Biochemist: The target is an ATP-cone domain-containing protein from Methanomicrobiales.

Target sequence: MPSVFLEVIELVDVVKADGRREPFVREKVTVSALKSGAPPEEARAIGEAVERIAYDGMPSGEIRRRVLEQLHDRNPEWEENWRIYDRAVKKRGAAAVGLPAR

Starting nanobody, numbered sequentially rather than by an antibody scheme: QVQLQESGGGLVQAGGSLRLSCAASGITVSSAYAAWYRQTPGKQRERIAIIFKDGKIYYVDSVKGRFTISRDDAKNTMYLQMNSLIPEDTAVYYCNLLSINPSGFTDFWGRGTQVTVSS

This is the structural model for those sequences.
């Protein structure tokens, strides 16, 4: 059974919609899961799972799809919370041009 | 209890073909991320192919076009068709299922099957 300390860290780049490449960052996935309501342990596990299945050159849209899959597999409400939060943040960003919310 | 058993390995001449099978019990293959890894002595295991739960497939460049991963949900079995084999493909091949559950995720591994490609 391989363990975390026995695996070689592989460099994995993500390809953005505009073709730019950037490093895969597991912690971005973990933070996204935390914002969706996952407890810290679960959020960490989701970040690790997505990192385990990622491959070099993976499209960012596919990363998002796998994060949503992981959230759904653990708790469908976390996936729904992510979608609601994402919509609210995007809407709040647009609205915040004129008004901050409290 | 989850068990994965690889079969189909052996000795084959360069240019030849082999089909590896991974029969699973205690876990549904289509409910997991399914992958084939290989390992040569002195090196770390390398994931060479993965099939995602929604059926999307990725191969590393060294096997793309020569190897085909697939699964048969009715038989709960994953396959690796290996064509145009070269001596560099000599390795122990492992099947892997990554399963997600409420408490975390779990890697399941087979025991491995030796593939030897003679020049």
């Amino acid at each position: 059974m391989p363990s975390v300390f026995l695996e070689v860290i592989e460099l994995v780049d993500v390809v953005k919609a505009d073709g730019r490449r950037e490093p895969f960052v597991r912690e971005k996935v973990t933070v996204s899961a935390l914002k969706s309501g996952a407890p810290p342990e679960e959020a960490r596990a989701i970040g690790e799972a997505v990192e385990r299945i990622a491959y070099d050159g993976m499209p960012s849209g596919e990363i998002r799809r796998r994060v949503l899959e992981q959230l759904h597999d653990r708790n469908p409400e976390w996936e729904e919370n992510w979608r609601i939060y994402d919509r609210a943040v995007k809407k709040r960003g647009a609205a915040a041009v004129g008004l901050p919310a409290r | 209890q989850v068990q994965l058993q690889e079969s189909g390995g052996g000795l084959v001449q360069a240019g030849g073909s082999l089909r590896l099978s991974c029969a699973a019990s205690g876990i549904t293959v289509s409910s997991a991320y399914a992958a084939w890894y290989r390992q040569t002595p002195g090196k770390q295991r390398e994931r060479i192919a993965i099939i995602f739960k929604d059926g999307k497939i990725y191969y590393v460049d060294s096997v793309k076009g020569r190897f085909t991963i697939s699964r048969d949900d009715a038989k709960n079995t994953m396959y690796l068709q290996m064509n145009s084999l070269i001596p560099e493909d000599t390795a122990v091949y492992y099947c892997n299922l990554l399963s997600i559950n409420p408490s975390g995720f779990t890697d399941f591994w087979g025991r491995g099957t030796q593939v030897t490609v003679s020049s």

Structural biologist: All the structures and outcomes here are computed predictions, not laboratory measurements.

Biochemist: What does Asp54→Phe do in the binder's CDR2?

Structural biologist: Asp54 forms salt bridges with target Arg65 and Arg66, close to the like-charged Glu69. The predicted effect is strongly negative, and no reliable pose emerges. Losing the charge pairing probably costs more than escaping Glu69 gains.

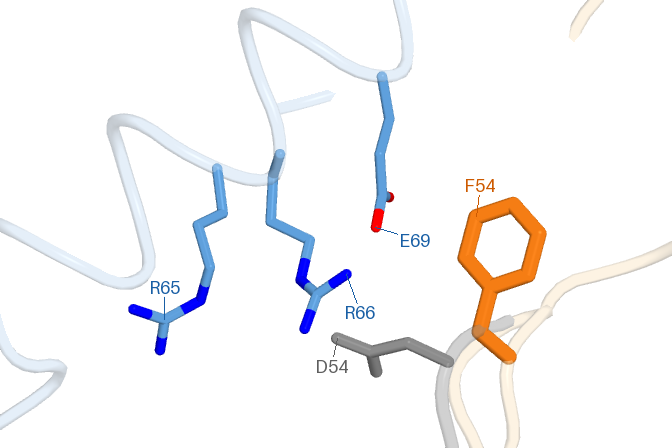
Asp54→Phe, with the old side chain gray, the new one orange, and target Arg65, Arg66 and Glu69 blue. Dashes in these pictures mark polar contacts in a single prediction; the description keeps to bonds found in a majority of the models.

Biochemist: And Tyr33→Phe/Tyr58→His?

Structural biologist: Tyr33, in CDR1, lies against target Ile53 and Gln70 and hydrogen-bonds to Glu69 and Gln70. Tyr58, in CDR2, rests on target Tyr55. Predicted binding is about the same, so the parent sequence stays. Both new rings keep their packing, although the hydrogen bonds from position 33 disappear.

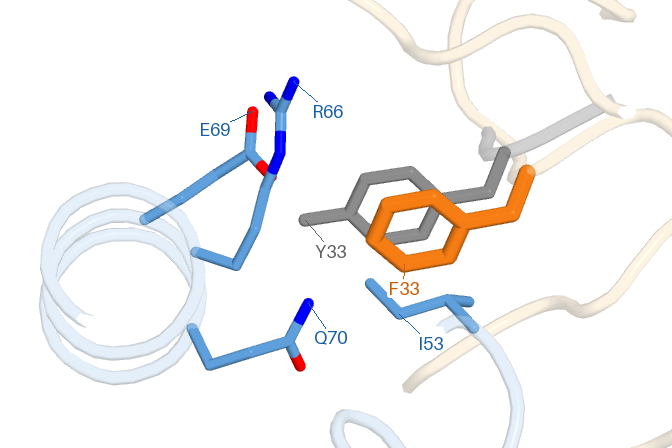
Tyr33→Phe beside target Ile53, Glu69 and Gln70.

Biochemist: What about Phe52→Trp in CDR2?

Structural biologist: Phe52 nestles among target Ile53, Tyr55, Met58 and Arg66. This mutant is predicted to bind far worse and cannot be placed with confidence. The double ring may be too bulky for that largely hydrophobic patch.

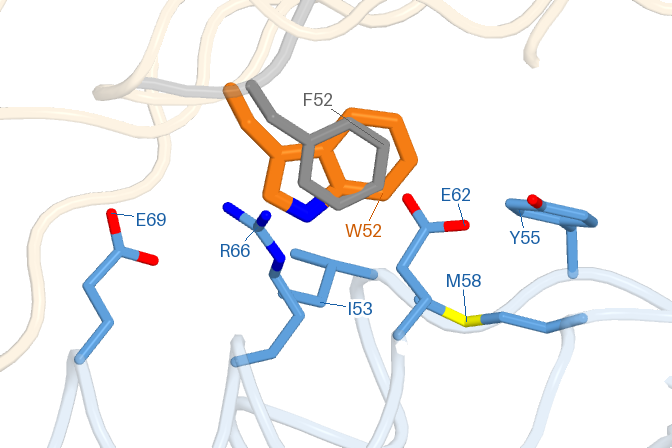
Phe52→Trp among target Ile53, Tyr55, Met58 and Arg66.

Biochemist: How does Asp54→Tyr fare?

Structural biologist: It removes the aspartate paired with target Arg65 and Arg66, and the predicted effect is strongly negative. There is no dependable pose, but a hydroxyl on the ring apparently cannot substitute for a carboxylate.

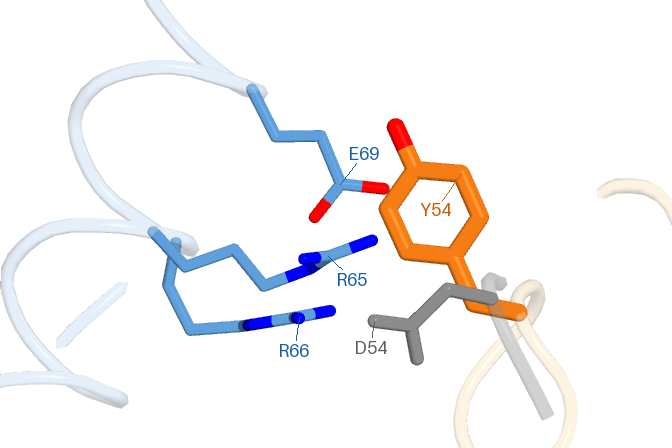
Asp54→Tyr near target Arg65, Arg66 and Glu69.

Biochemist: And Lys53→Arg, next door in CDR2?

Structural biologist: Lys53 makes a salt bridge with target Asp73. The mutant is predicted to bind better and becomes the parent sequence. Arginine keeps the same bridge, so the contacts alone don't explain the gain. Its broader charged group may meet the carboxylate with better geometry.

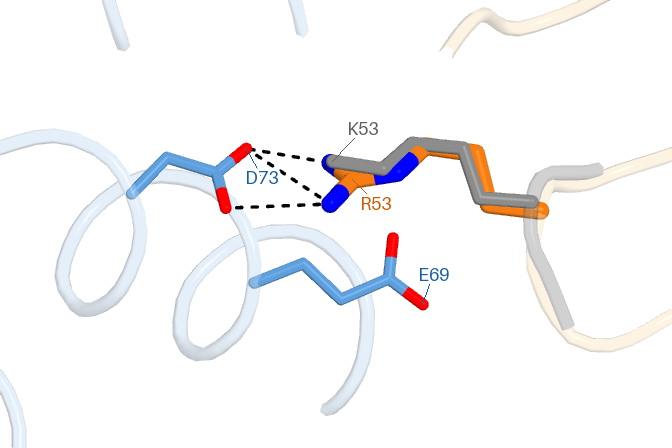
Lys53→Arg with target Glu69 and Asp73.

Biochemist: What happens with Pro102→Asn/Ser103→Arg in CDR3?

Structural biologist: The Pro102 backbone hydrogen-bonds to target Arg74, while Ser103 only grazes target Glu41 and Arg74. The predicted effect is neutral, and neither edit is kept. Asn102 finds no lasting partner and Arg103 just brushes target Glu42, suggesting that these side chains contribute little.

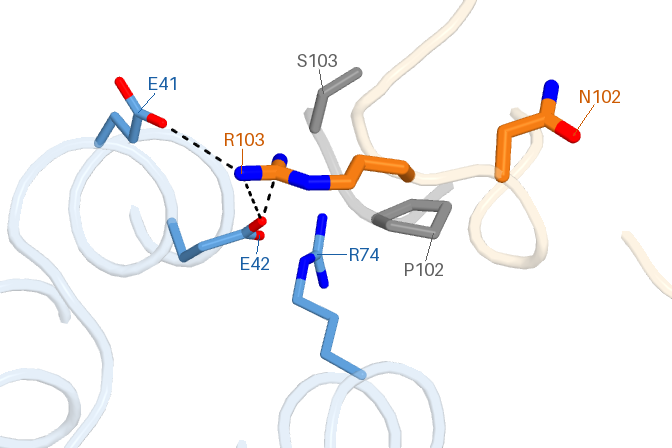
Pro102→Asn/Ser103→Arg near target Glu41, Glu42 and Arg74.

Biochemist: And Phe52→Arg/Pro102→Phe?

Structural biologist: Phe52 sits on the target's hydrophobic patch, and Pro102 has its backbone bond to target Arg74. Predicted binding is far worse, with no trustworthy pose. I suspect the positive charge placed beside target Arg66, though the two edits aren't separated.

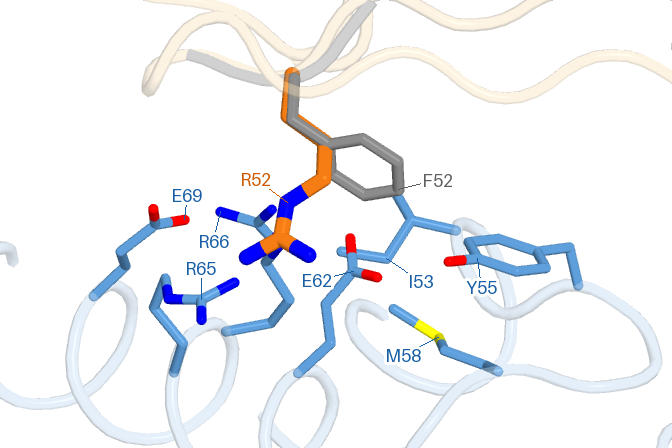
Phe52→Arg, overlaid on the parent's pose, with target Ile53, Tyr55, Met58 and Arg66.

Biochemist: What does Asn96→Ser do at the base of CDR3?

Structural biologist: Asn96 makes only glancing contact with target Arg52. Even so, the mutant is predicted to bind worse. Serine has no consistent contact with the target, perhaps because it is too short to reach that arginine.

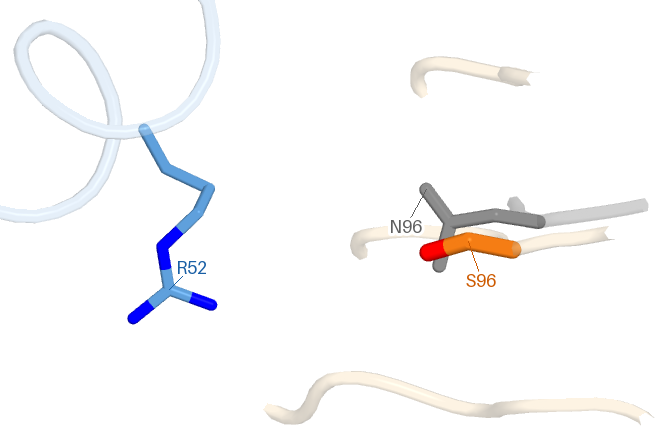
Asn96→Ser beside target Arg52.

Biochemist: How about Phe52→His/Ser103→Tyr?

Structural biologist: Phe52 covers the patch around target Ile53 and Met58, whereas Ser103 skims target Glu41 and Arg74. The predicted effect is strongly negative, and the pose is uncertain. A smaller, more polar ring may cover the patch poorly, but Tyr103 could also contribute.

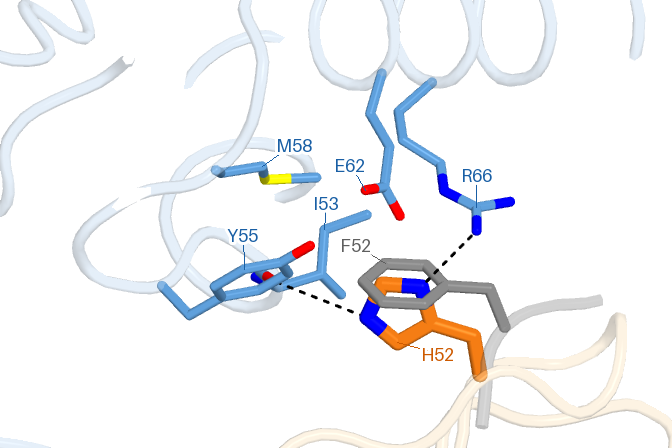
Phe52→His among target Ile53, Tyr55, Met58 and Arg66.

Biochemist: And Gly104→Leu/Asp107→Glu in CDR3?

Structural biologist: Gly104 bonds through its backbone to target Arg74, and Asp107 forms a salt bridge with target Arg52. Predicted binding hardly changes, so the parent sequence stands. Leu104 leans on target Glu42, and Glu107 keeps the bridge. Extra packing nearby may offset the loss of backbone bonds to Arg74 from binder positions 101 and 104.

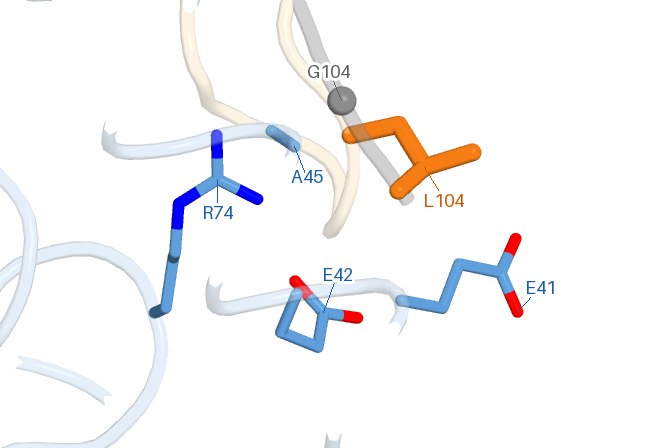
Gly104→Leu with target Glu41, Glu42, Ala45 and Arg74.

Biochemist: What about Asp54→Thr?

Structural biologist: In the current parent sequence, Asp54 pairs with target Arg66, near Glu69. The mutant is predicted to bind far worse and has no convincing pose. Threonine is small, so the lost charge explains all three substitutions here better than bulk does.

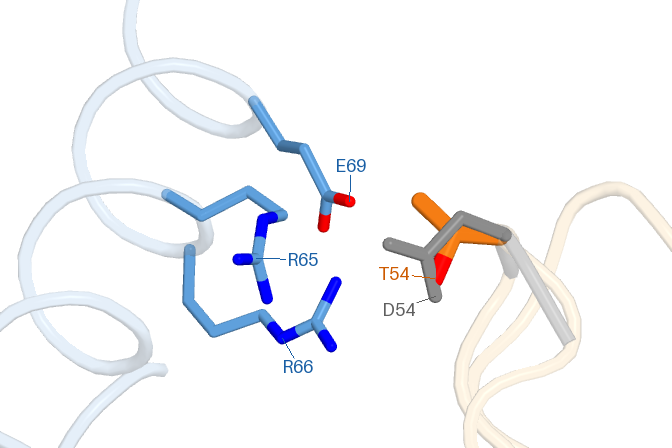
Asp54→Thr, overlaid on the parent's pose, with target Arg65, Arg66 and Glu69.

Biochemist: And Phe105→Val/Asp107→Arg?

Structural biologist: Phe105, in CDR3, lies on target Glu48 and Ala49, while Asp107 pairs with target Arg52. Together the edits have a strongly negative predicted effect. Val105 keeps the same partners, and Arg107 bridges to target Glu7 but sits against Arg52. Turning attraction into repulsion is a likely cause, although the smaller valine may matter too.

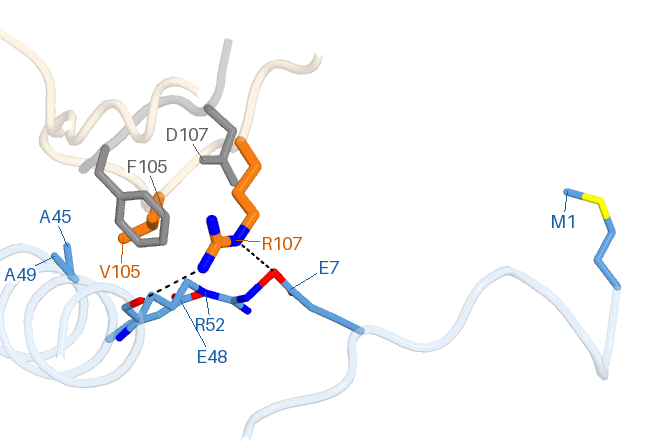
Phe105→Val/Asp107→Arg with target Glu7, Glu48, Ala49 and Arg52.

Biochemist: What comes of Lys56→Asn/Tyr58→Met in CDR2?

Structural biologist: Lys56 lies against target Glu62 in a salt bridge, and Tyr58 contacts target Tyr55. This mutant is predicted to bind worse. Asn56 offers Glu62 only a hydrogen bond, while Met58 still touches Tyr55. Losing either the charge or the aromatic ring could be responsible.

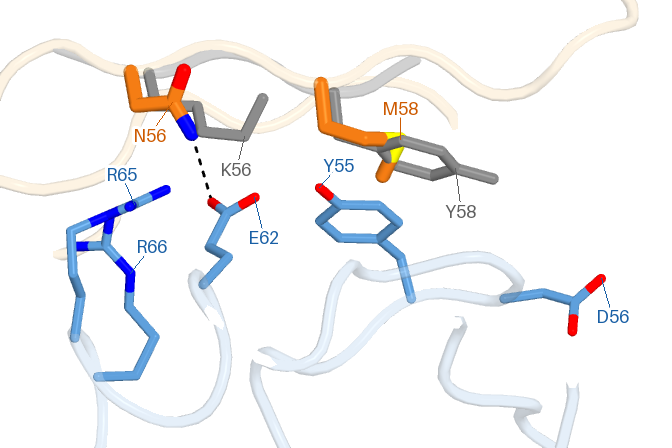
Lys56→Asn/Tyr58→Met near target Tyr55 and Glu62.

Biochemist: What does Tyr33→Phe do alone?

Structural biologist: Tyr33 here touches target Ile53 and hydrogen-bonds to Glu69 and Gln70. The predicted effect is strongly negative. Phe33 keeps the packing but loses those bonds, and binder Gly104 loses its backbone bond to target Arg74. The hydroxyl seems valuable here, yet its removal is tolerated in the binder carrying His58 and Lys53. The contacts don't explain that difference.

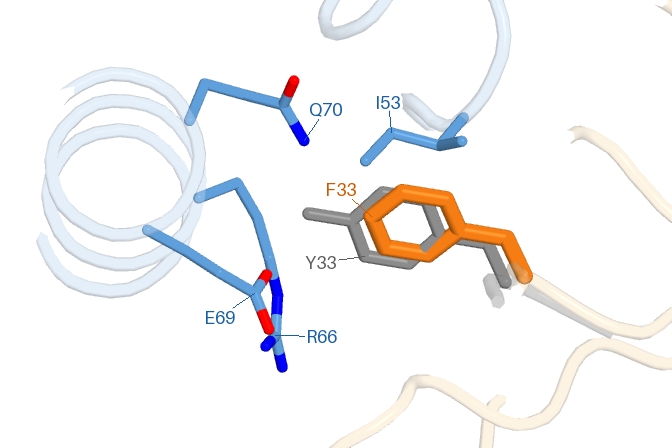
Tyr33→Phe with target Ile53, Arg66, Glu69 and Gln70.

Biochemist: And Phe52→Leu?

Structural biologist: The Phe52 ring meets target Ile53, Tyr55, Met58 and Arg66. With leucine, the nanobody is predicted to bind far worse, and its placement is unreliable. Hydrophobicity alone seems insufficient, and the patch probably needs a flat ring.

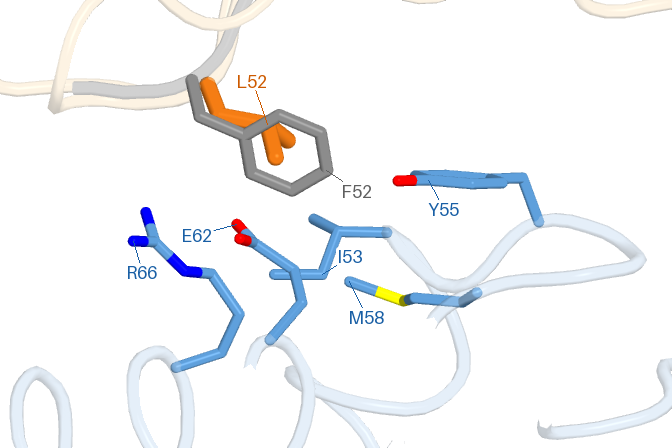
Phe52→Leu among target Ile53, Tyr55, Met58 and Arg66.

Biochemist: How about Phe52→Tyr/Leu98→Ile?

Structural biologist: Phe52 occupies that same patch, while Leu98, in CDR3, only brushes target Ala49, Arg52 and Ile53. The predicted effect is positive, and this mutant becomes the parent sequence. Tyr52 retains the ring's packing and adds a hydrogen bond to the backbone of target Ile53. Ile98 settles against target Arg52. Either edit, or both, could supply the gain.

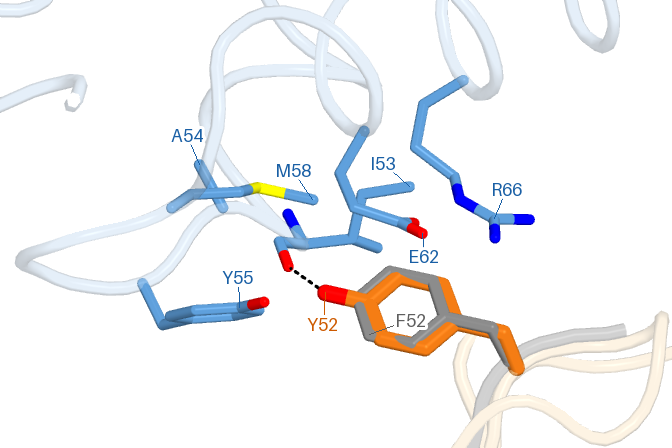
Phe52→Tyr with target Ile53, Ala54, Tyr55, Met58 and Arg66.

Biochemist: And Tyr58→His/Pro102→Leu?

Structural biologist: Tyr58 rests on target Tyr55, and the Pro102 backbone bonds to target Arg74. Predicted binding is essentially unchanged, so neither edit carries forward. His58 keeps its partner, while Leu102 grazes target Glu42, Ala45 and Arg74. Both positions appear to allow some variation.

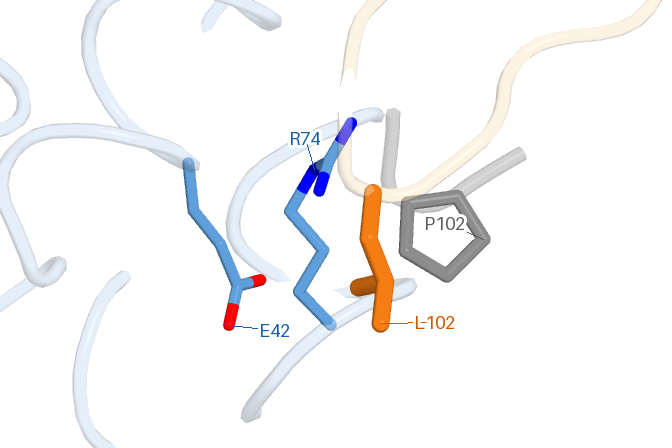
Pro102→Leu near target Glu42 and Arg74.

Biochemist: What about Ile98→Thr/Gly104→Ser?

Structural biologist: Ile98 presses on target Arg52, and Gly104 now lightly touches target Ala45, Ala49 and Arg74. The mutant is predicted to bind far worse, without a credible pose. Threonine may give up useful nonpolar surface, or serine may restrict the loop's shape.

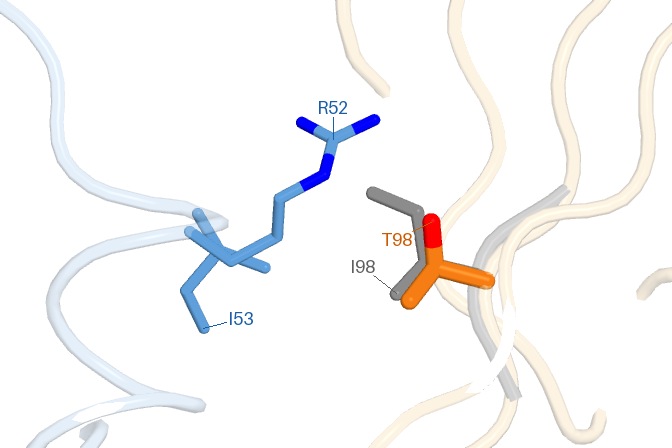
Ile98→Thr, overlaid on the parent's pose, with target Arg52 and Ile53.

Biochemist: Which design comes out best overall?

Structural biologist: The one carrying Phe52→Tyr/Lys53→Arg/Leu98→Ile. It is predicted to bind far better than the starting nanobody, with a confidently modelled interface.

Final sequence: QVQLQESGGGLVQAGGSLRLSCAASGITVSSAYAAWYRQTPGKQRERIAIIYRDGKIYYVDSVKGRFTISRDDAKNTMYLQMNSLIPEDTAVYYCNLISINPSGFTDFWGRGTQVTVSS

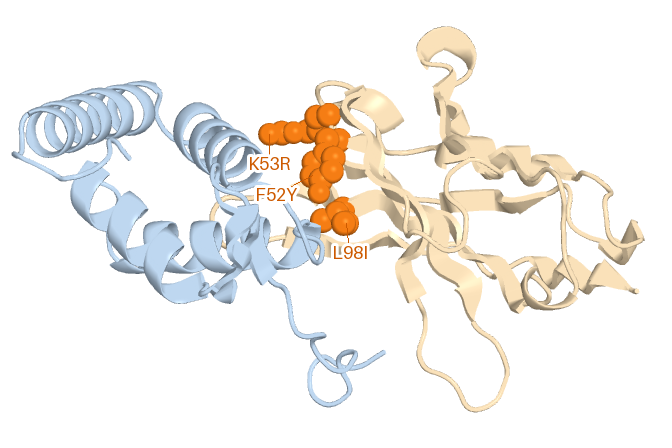
The final complex, with the target pale blue, the binder pale orange and the changed side chains as orange spheres.

Biochemist: So what does this target want from a binder?

Structural biologist: In CDR2, the predictions favor a six-membered aromatic ring at position 52 against target Ile53, Tyr55, Met58 and Arg66, with tyrosine adding a bond to the target's backbone. Beside it they favor complementary charges: binder Arg53 facing target Glu69 and Asp73, and binder Asp54 facing target Arg66. In CDR1, Tyr33 is the safer choice for its hydrogen bonds to target Glu69 and Gln70.

Around target Arg52, the favored binder offers a hydrogen bond from Asn96, nonpolar packing from Ile98 and an acidic side chain at 107. Binder positions 102 to 104 tolerate some changes, and 58 accepts histidine.

The predictions disfavor tryptophan or leucine at binder position 52, removing the charge at 54, and serine at 96. Less certainly, because they come paired with other edits, they also argue against arginine or histidine at 52, asparagine at 56, threonine at 98 and a positive charge at 107.